Interviewer: The target is a bacterial KTSC domain-containing protein, possibly just one domain of it. Its sequence: MPSSVIRRFSYDEPRRRLRVTFVSGDVYEYDGVPPEVNSAFREAFSKGRFFGPNIRDRYPFRRVERGLHAE

The starting design is a 94-residue minibinder: SEEEIRRIRRAIRRLRRSVRRVRRRLERGEVDEEEAEEDLNVLVNRIAESFTLPESIWARLDRAYREIRRRSESVAEAFRELERFFERMLEELQ

Backbone model:
């Protein structure tokens, strides 16, 4: 489970892919995120509270590997 | 309850202080607008984890912030308006 504290995020609209970086340094990518959901996320006062039910719990995701480890 | 109101007020005061701090750094050129919004988001999330606030309070904060952002021409202006909104909330919660 990712940390609940979001540091930053970026949205690739053509791919509908939302990348979220947490304060821990963990990075997750969420697929199939509509542009209107990304807009609402940007406008939310508490992004963490929006994120759980509206993004994390609704869209498939992957943890992004940094490529720094050969394990 | 009176205890719940005190907790809400404490959270709102901390939010106001956090916004003011980030706004001042932004106005001094220490961060850009994107960095300011990122810094505020981290502080807000930390406060959300530290305080239990009613959903109605969070809903009100979300509505106010969305409206403020839509009418503001800059992040600094939005943060100044948000500080004023917190001041009004504290007056209402006395």

How does it sit?

Designer: Binder helix 2 lies against the target's Val5 to Arg8 stretch, and helix 3 against its Arg42 to Arg49 stretch. Side chains from all four binder helices gather around the target's Phe45, a loop residue. All structures and binding outcomes here are computed, not measured.

Interviewer: Could L61F with D62R give the binder a tighter hold?

Designer: No, a far looser hold is predicted. In helix 3, Leu61 packs against the target's Phe45 and Asp62 hydrogen-bonds to its backbone. The mutant has no reliable pose, so its contacts can't be read. Losing that bond or crowding the site could be responsible.

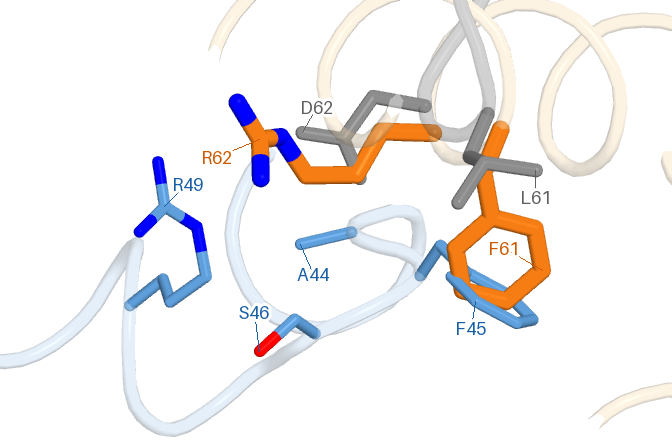
L61F and D62R laid onto the earlier pose near target Phe45 and Arg49, with old side chains gray, new ones orange and target residues blue. In every panel, a dashed line is a polar contact in that particular model; the discussion ignores those that don't recur across predictions.

Interviewer: With N41F and V44S in helix 2, would you call the binder stronger or weaker?

Designer: Weaker, by prediction. Phe41 rests against the target's Phe9 and Lys47 but loses Asn41's hydrogen bond to the target's Ile6 backbone. Ser44 bonds to the backbone of target Phe45 but gives up valine's packing on Ser46. The new contacts apparently don't repay the losses.

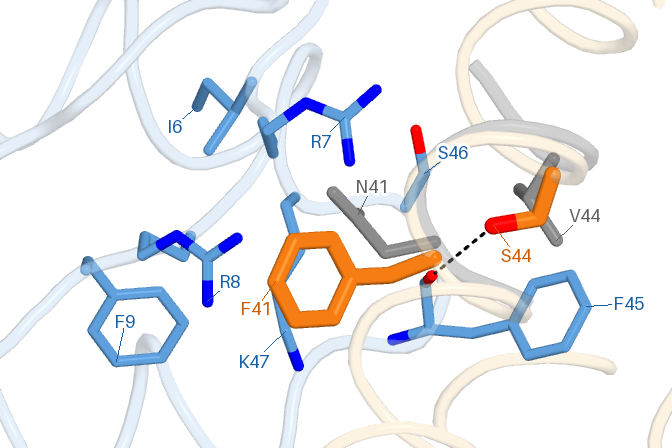
N41F and V44S with target Ile6, Phe9, Phe45 and Lys47.

Interviewer: Is binding impaired by W58Q with L61V?

Designer: Yes, severely, in the prediction. Helix 3's Trp58 spans the target's Phe45, Ser46 and Arg49, whereas Gln58 reaches only Arg49. Val61 still touches that phenylalanine, but binder Asp62 loses its bond to the backbone there. Shrinking both side chains probably leaves the ring poorly covered.

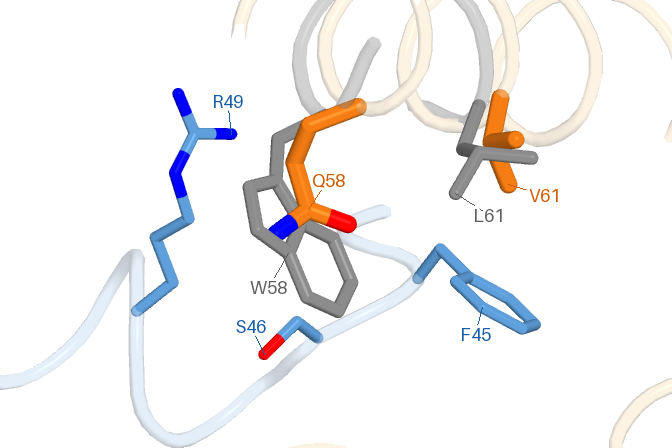
W58Q and L61V with target Phe45, Ser46 and Arg49.

Interviewer: How should the R46Q, D62V mutant rank against the working design, still our starting sequence?

Designer: Far below it in predicted binding, with no trustworthy pose. Helix 2's Arg46 only grazes the target's Val23, so I suspect position 62 more: valine's side chain cannot make aspartate's hydrogen bond to the target backbone.

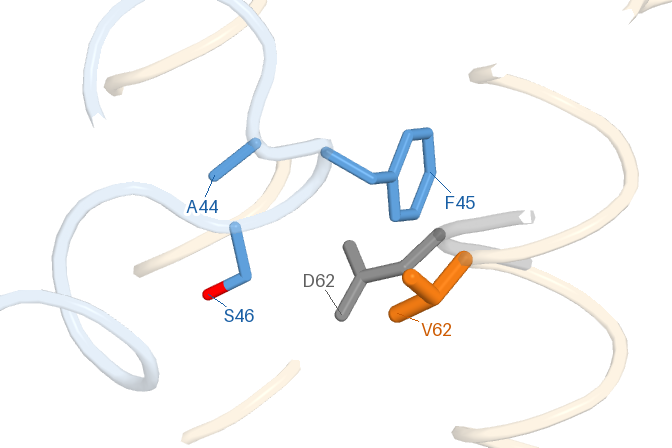
D62V with target Ala44, Phe45 and Ser46.

Interviewer: Could A48D with R66K tighten the hold?

Designer: Yes, a tighter hold is predicted. Helix 2's Ala48 only brushes the target's Ser46, while Asp48 packs against the target's Arg49 and forms a salt bridge with it. In helix 3, Lys66 meets target Glu43 as arginine does. The new charge pair is the likelier cause, though it isn't tested alone. This becomes the working design.

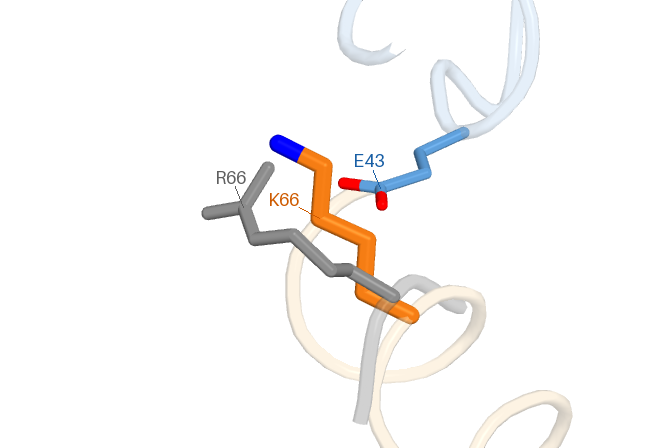
R66K with target Glu43.

Interviewer: Would E38A with K66H make a stronger or weaker binder?

Designer: Much weaker, as modelled. Helix 2's Glu38 packs and forms a salt bridge with Arg8 on the target's strand, while Ala38 scarcely reaches neighbouring Arg7. His66 gains a hydrogen bond to target Glu43, which apparently can't compensate.

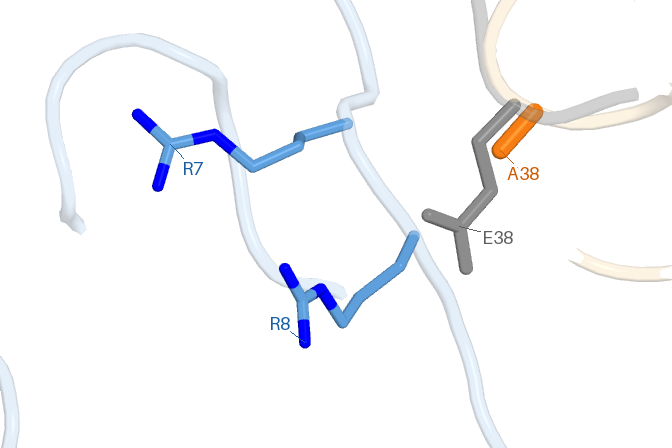
E38A with target Arg7 and Arg8.

Interviewer: Does binding suffer with E49M and K66Y?

Designer: Yes, the predicted loss is large. At position 49 in helix 2, glutamate and methionine alike only skim the target's Val5. Tyr66 largely loses lysine's contact with target Glu43. Removing a positive charge beside that acid may hurt, but the contacts explain little of such a drop.

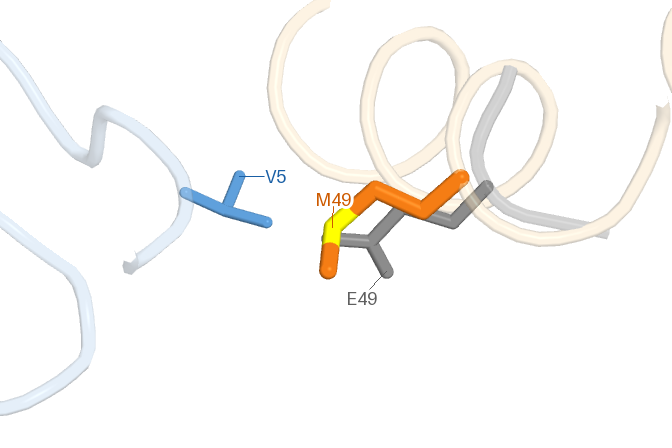
E49M with target Val5.

Interviewer: Where would N45L with K66R rank?

Designer: Below the working design, by prediction. Leu45 in helix 2 touches the target's Val5 as asparagine does, and Arg66 adds a salt bridge to target Glu43 and a bond to the Ala40 backbone. But binder Asn41 loses its backbone bonds to target Ile6 and Lys47, and binder Val42 leaves target Val23. Local gains may come at a cost elsewhere.

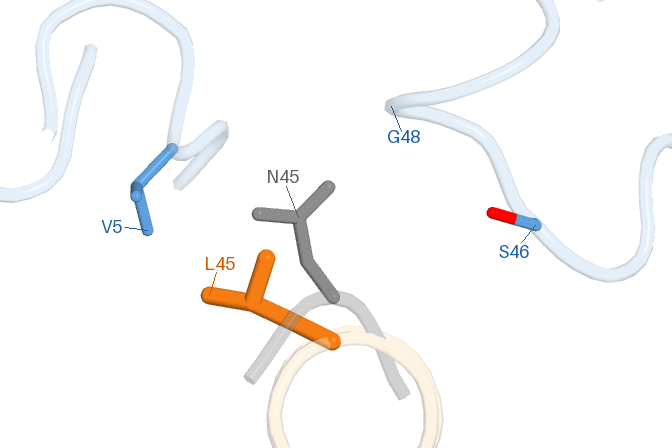
N45L with target Val5, Ser46 and Gly48.

Interviewer: Could N45Y with R46K give a firmer grip?

Designer: No, the predicted grip stays similar. Tyr45 keeps the packing on target Val5, and Lys46 drops arginine's marginal contact with target Val23. Binder Val42 loses both those valines with little apparent cost. We keep the working design.

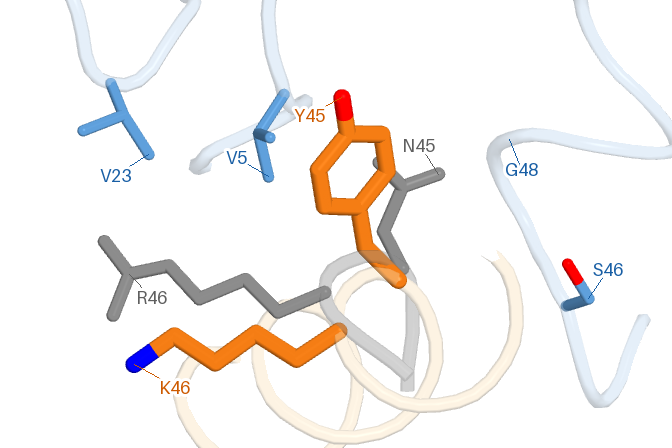
N45Y and R46K with target Val5 and Val23.

Interviewer: Stronger or weaker with E38W and W58E?

Designer: Far weaker, the prediction says. Trp38 lies across the target's Arg7, Arg8 and Phe9 but forfeits the salt bridge. Glu58 pairs with target Arg49 while binder Glu55 loses that pairing, and tryptophan's cover of target Phe45 and Ser46 disappears. A relocated salt bridge seems a poor exchange for aromatic packing.

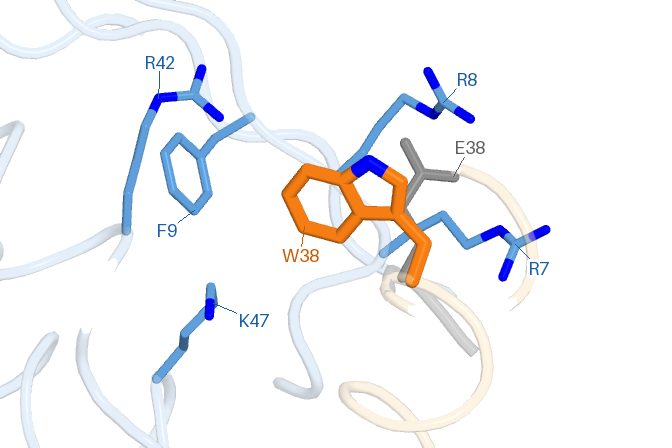
E38W with target Arg7, Arg8 and Phe9.

Interviewer: Is binding impaired by N45G with E49Q?

Designer: Not at all; it's predicted to improve. Gly45 mostly withdraws from the target's Val5, and Gln49 now packs there. Binder Asn41 trades its backbone bonds for a hydrogen bond to the target's Lys47 side chain. Glycine usually destabilises a helix, but may let this one settle differently; tyrosine's tolerance there argues against simple crowding. Both changes enter the working design.

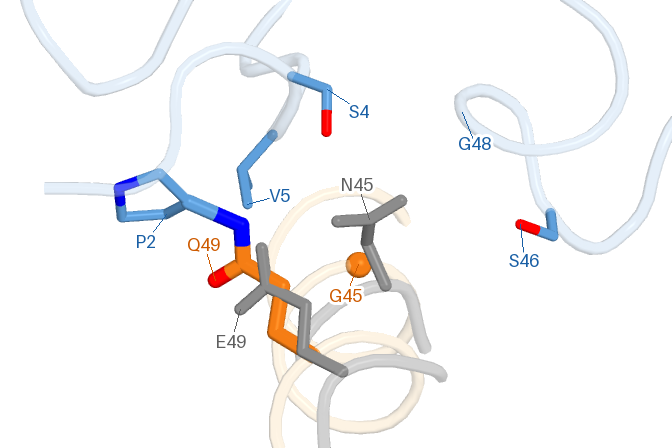
N45G and E49Q with target Ser4, Val5 and Gly48.

Interviewer: How should E38Y with E55Q rank?

Designer: Level with the working design in predicted binding, so we don't adopt it. Tyr38 loses the salt bridge but packs on the target's Arg8 and Phe9 and bonds to the Phe9 backbone. In helix 3, Gln55 replaces a salt bridge to target Arg49 with a hydrogen bond. Neutral polar contacts seem able to substitute here.

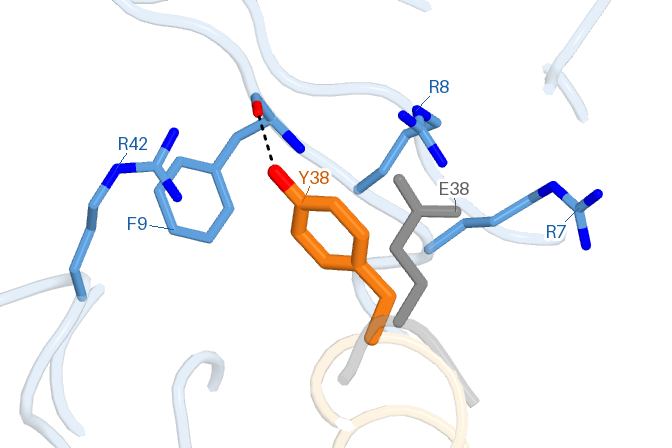
E38Y with target Arg8 and Phe9.

Interviewer: Could E38D with N41H tighten the hold?

Designer: No, the modelled hold is much the same. The shorter Asp38 retains the salt bridge to target Arg8. His41 loses the hydrogen bond to target Lys47 but packs against it and Phe9, perhaps an even trade. Neither change is kept.

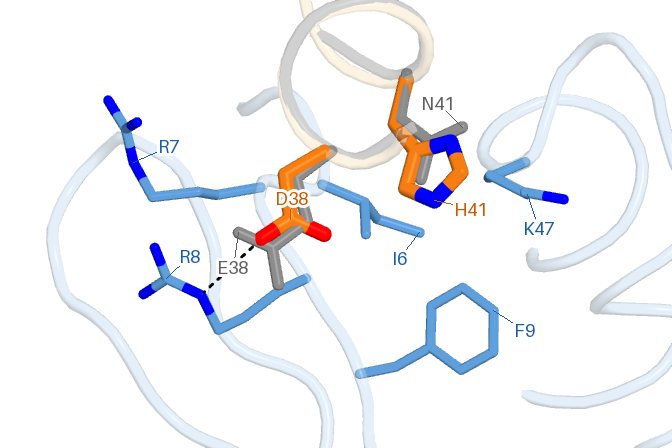
E38D and N41H with target Arg8, Phe9 and Lys47.

Interviewer: Would you call the E38I, L82F mutant stronger or weaker?

Designer: Weaker, as computed. Phe82 in helix 4 packs on the target's Phe45, which Leu82 now hardly reaches. But Ile38 makes only glancing contact with target Arg7 and Arg8. Having no polar group to offer them probably outweighs the added packing.

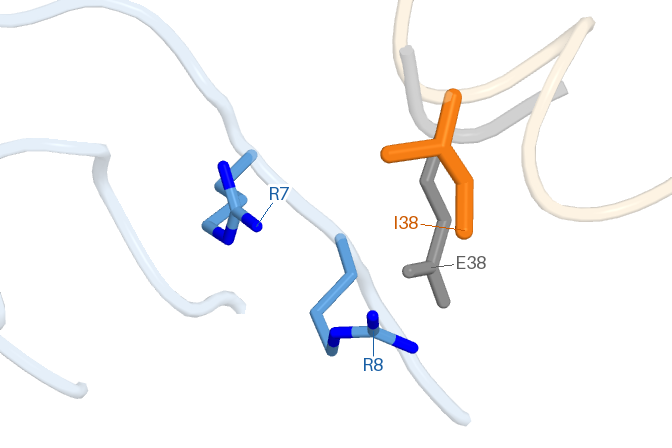
E38I with target Arg7 and Arg8.

Interviewer: Do L61Y and D62K impair binding?

Designer: Yes, they're predicted to. Tyr61 still packs on the target's Phe45, but Lys62 loses aspartate's backbone bond and only grazes that residue. Every replacement of Asp62 so far accompanies a decline, though always alongside another change.

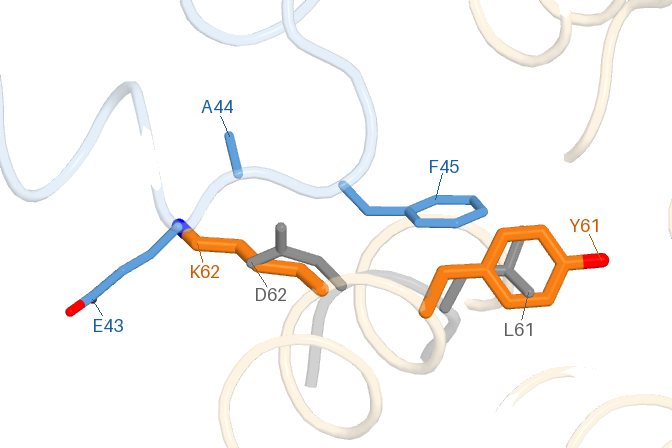
L61Y and D62K with target Glu43, Ala44 and Phe45.

Interviewer: Where does E38K with D48Q rank?

Designer: Far below the working design, by prediction. Lys38 and Gln48 still lie against the target's Arg8 and Arg49 respectively, but both salt bridges vanish, and lysine puts positive charge beside an arginine. Mere contact seems insufficient at these sites.

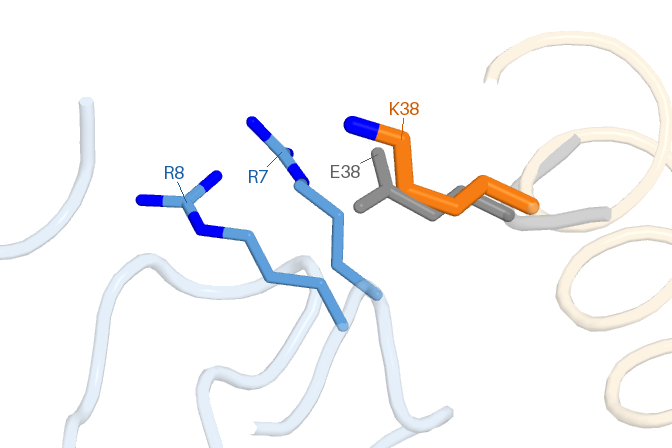
E38K with target Arg7 and Arg8.

Interviewer: Could E38S with N41Q give a tighter hold?

Designer: No, a similar hold is expected, and the working design stands. Ser38 gives up target Arg8 but bonds to the Arg7 backbone. Gln41 bonds to the backbone of target Phe45 and Lys47 in place of the lysine's side chain. These bonds plausibly offset the lost salt bridge.

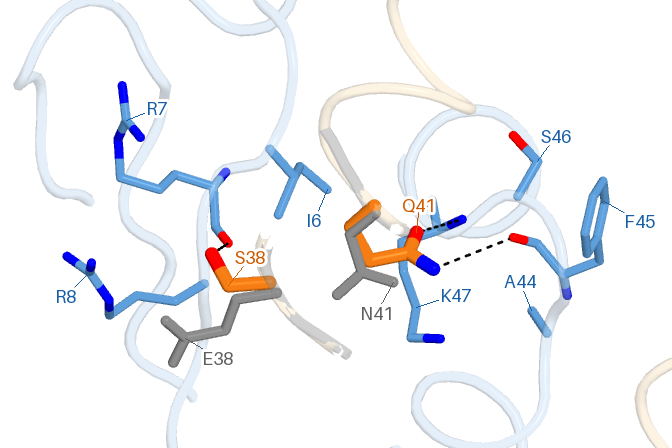
E38S and N41Q with target Arg7, Phe45 and Lys47.

Interviewer: Stronger or weaker with R25A and L40F?

Designer: Stronger, in the prediction, and both are kept. Position 25 in helix 1 has no lasting target contact either way. Nor does Leu40 in helix 2, but Phe40 reaches the target's Phe45, and binder Leu82 and Phe86 close against it too. A more complete hydrophobic pocket is the likely reason, though R25A could contribute indirectly.

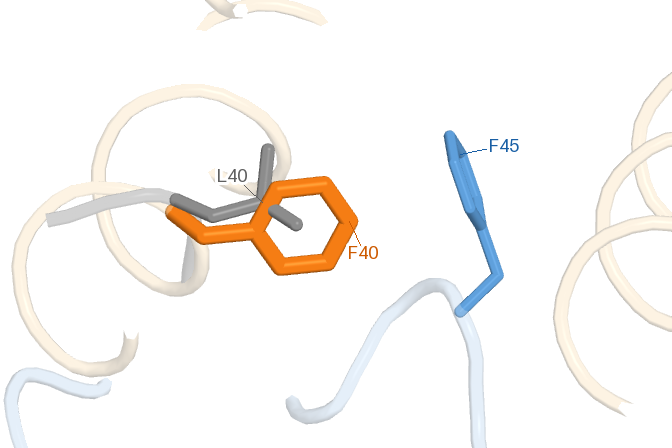
L40F with target Phe45.

Interviewer: Which design comes out best overall?

Designer: That last mutant, carrying R25A, L40F, N45G, A48D, E49Q and R66K. Its interface is confidently modelled, and its predicted binding is far better than the start's.

Its sequence: SEEEIRRIRRAIRRLRRSVRRVRRALERGEVDEEEAEEDFNVLVGRIDQSFTLPESIWARLDRAYKEIRRRSESVAEAFRELERFFERMLEELQ

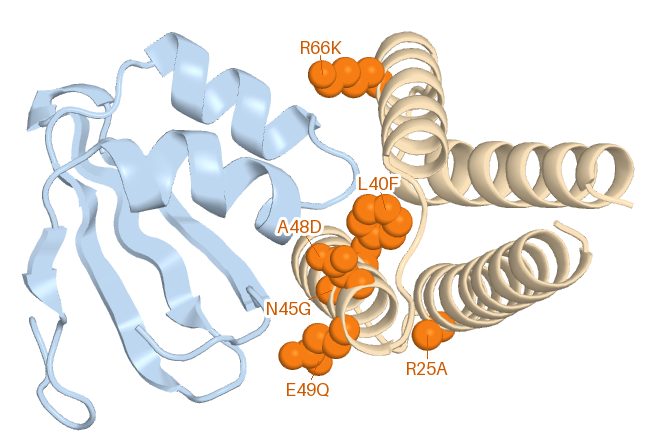
The final complex, with the target pale blue, the binder pale orange and side chains that differ from the start as orange spheres.

Interviewer: So what does this target want from a binder?

Designer: The predictions favor enclosing its Phe45 with hydrophobic and aromatic side chains: binder Leu15, Phe40, Val44, Trp58, Leu61, Tyr65, Leu82 and Phe86, with Asp62 bonding to the target backbone.

Around that pocket, they favor polar partners. Binder Asp48 and Glu55 pair with target Arg49, and Lys66 sits against target Glu43. Position 38 suits an acid for target Arg8, or a serine or tyrosine that bonds to the strand's backbone. Position 41 accepts asparagine, glutamine or histidine beside target Lys47. Near target Val5, Gly45 with Gln49 is favored as a pair.

They argue against replacing Trp58 with a smaller polar residue, giving up Asp62, or putting a nonpolar or positive side chain at 38. Because the changes come in pairs, each single-position preference remains an inference.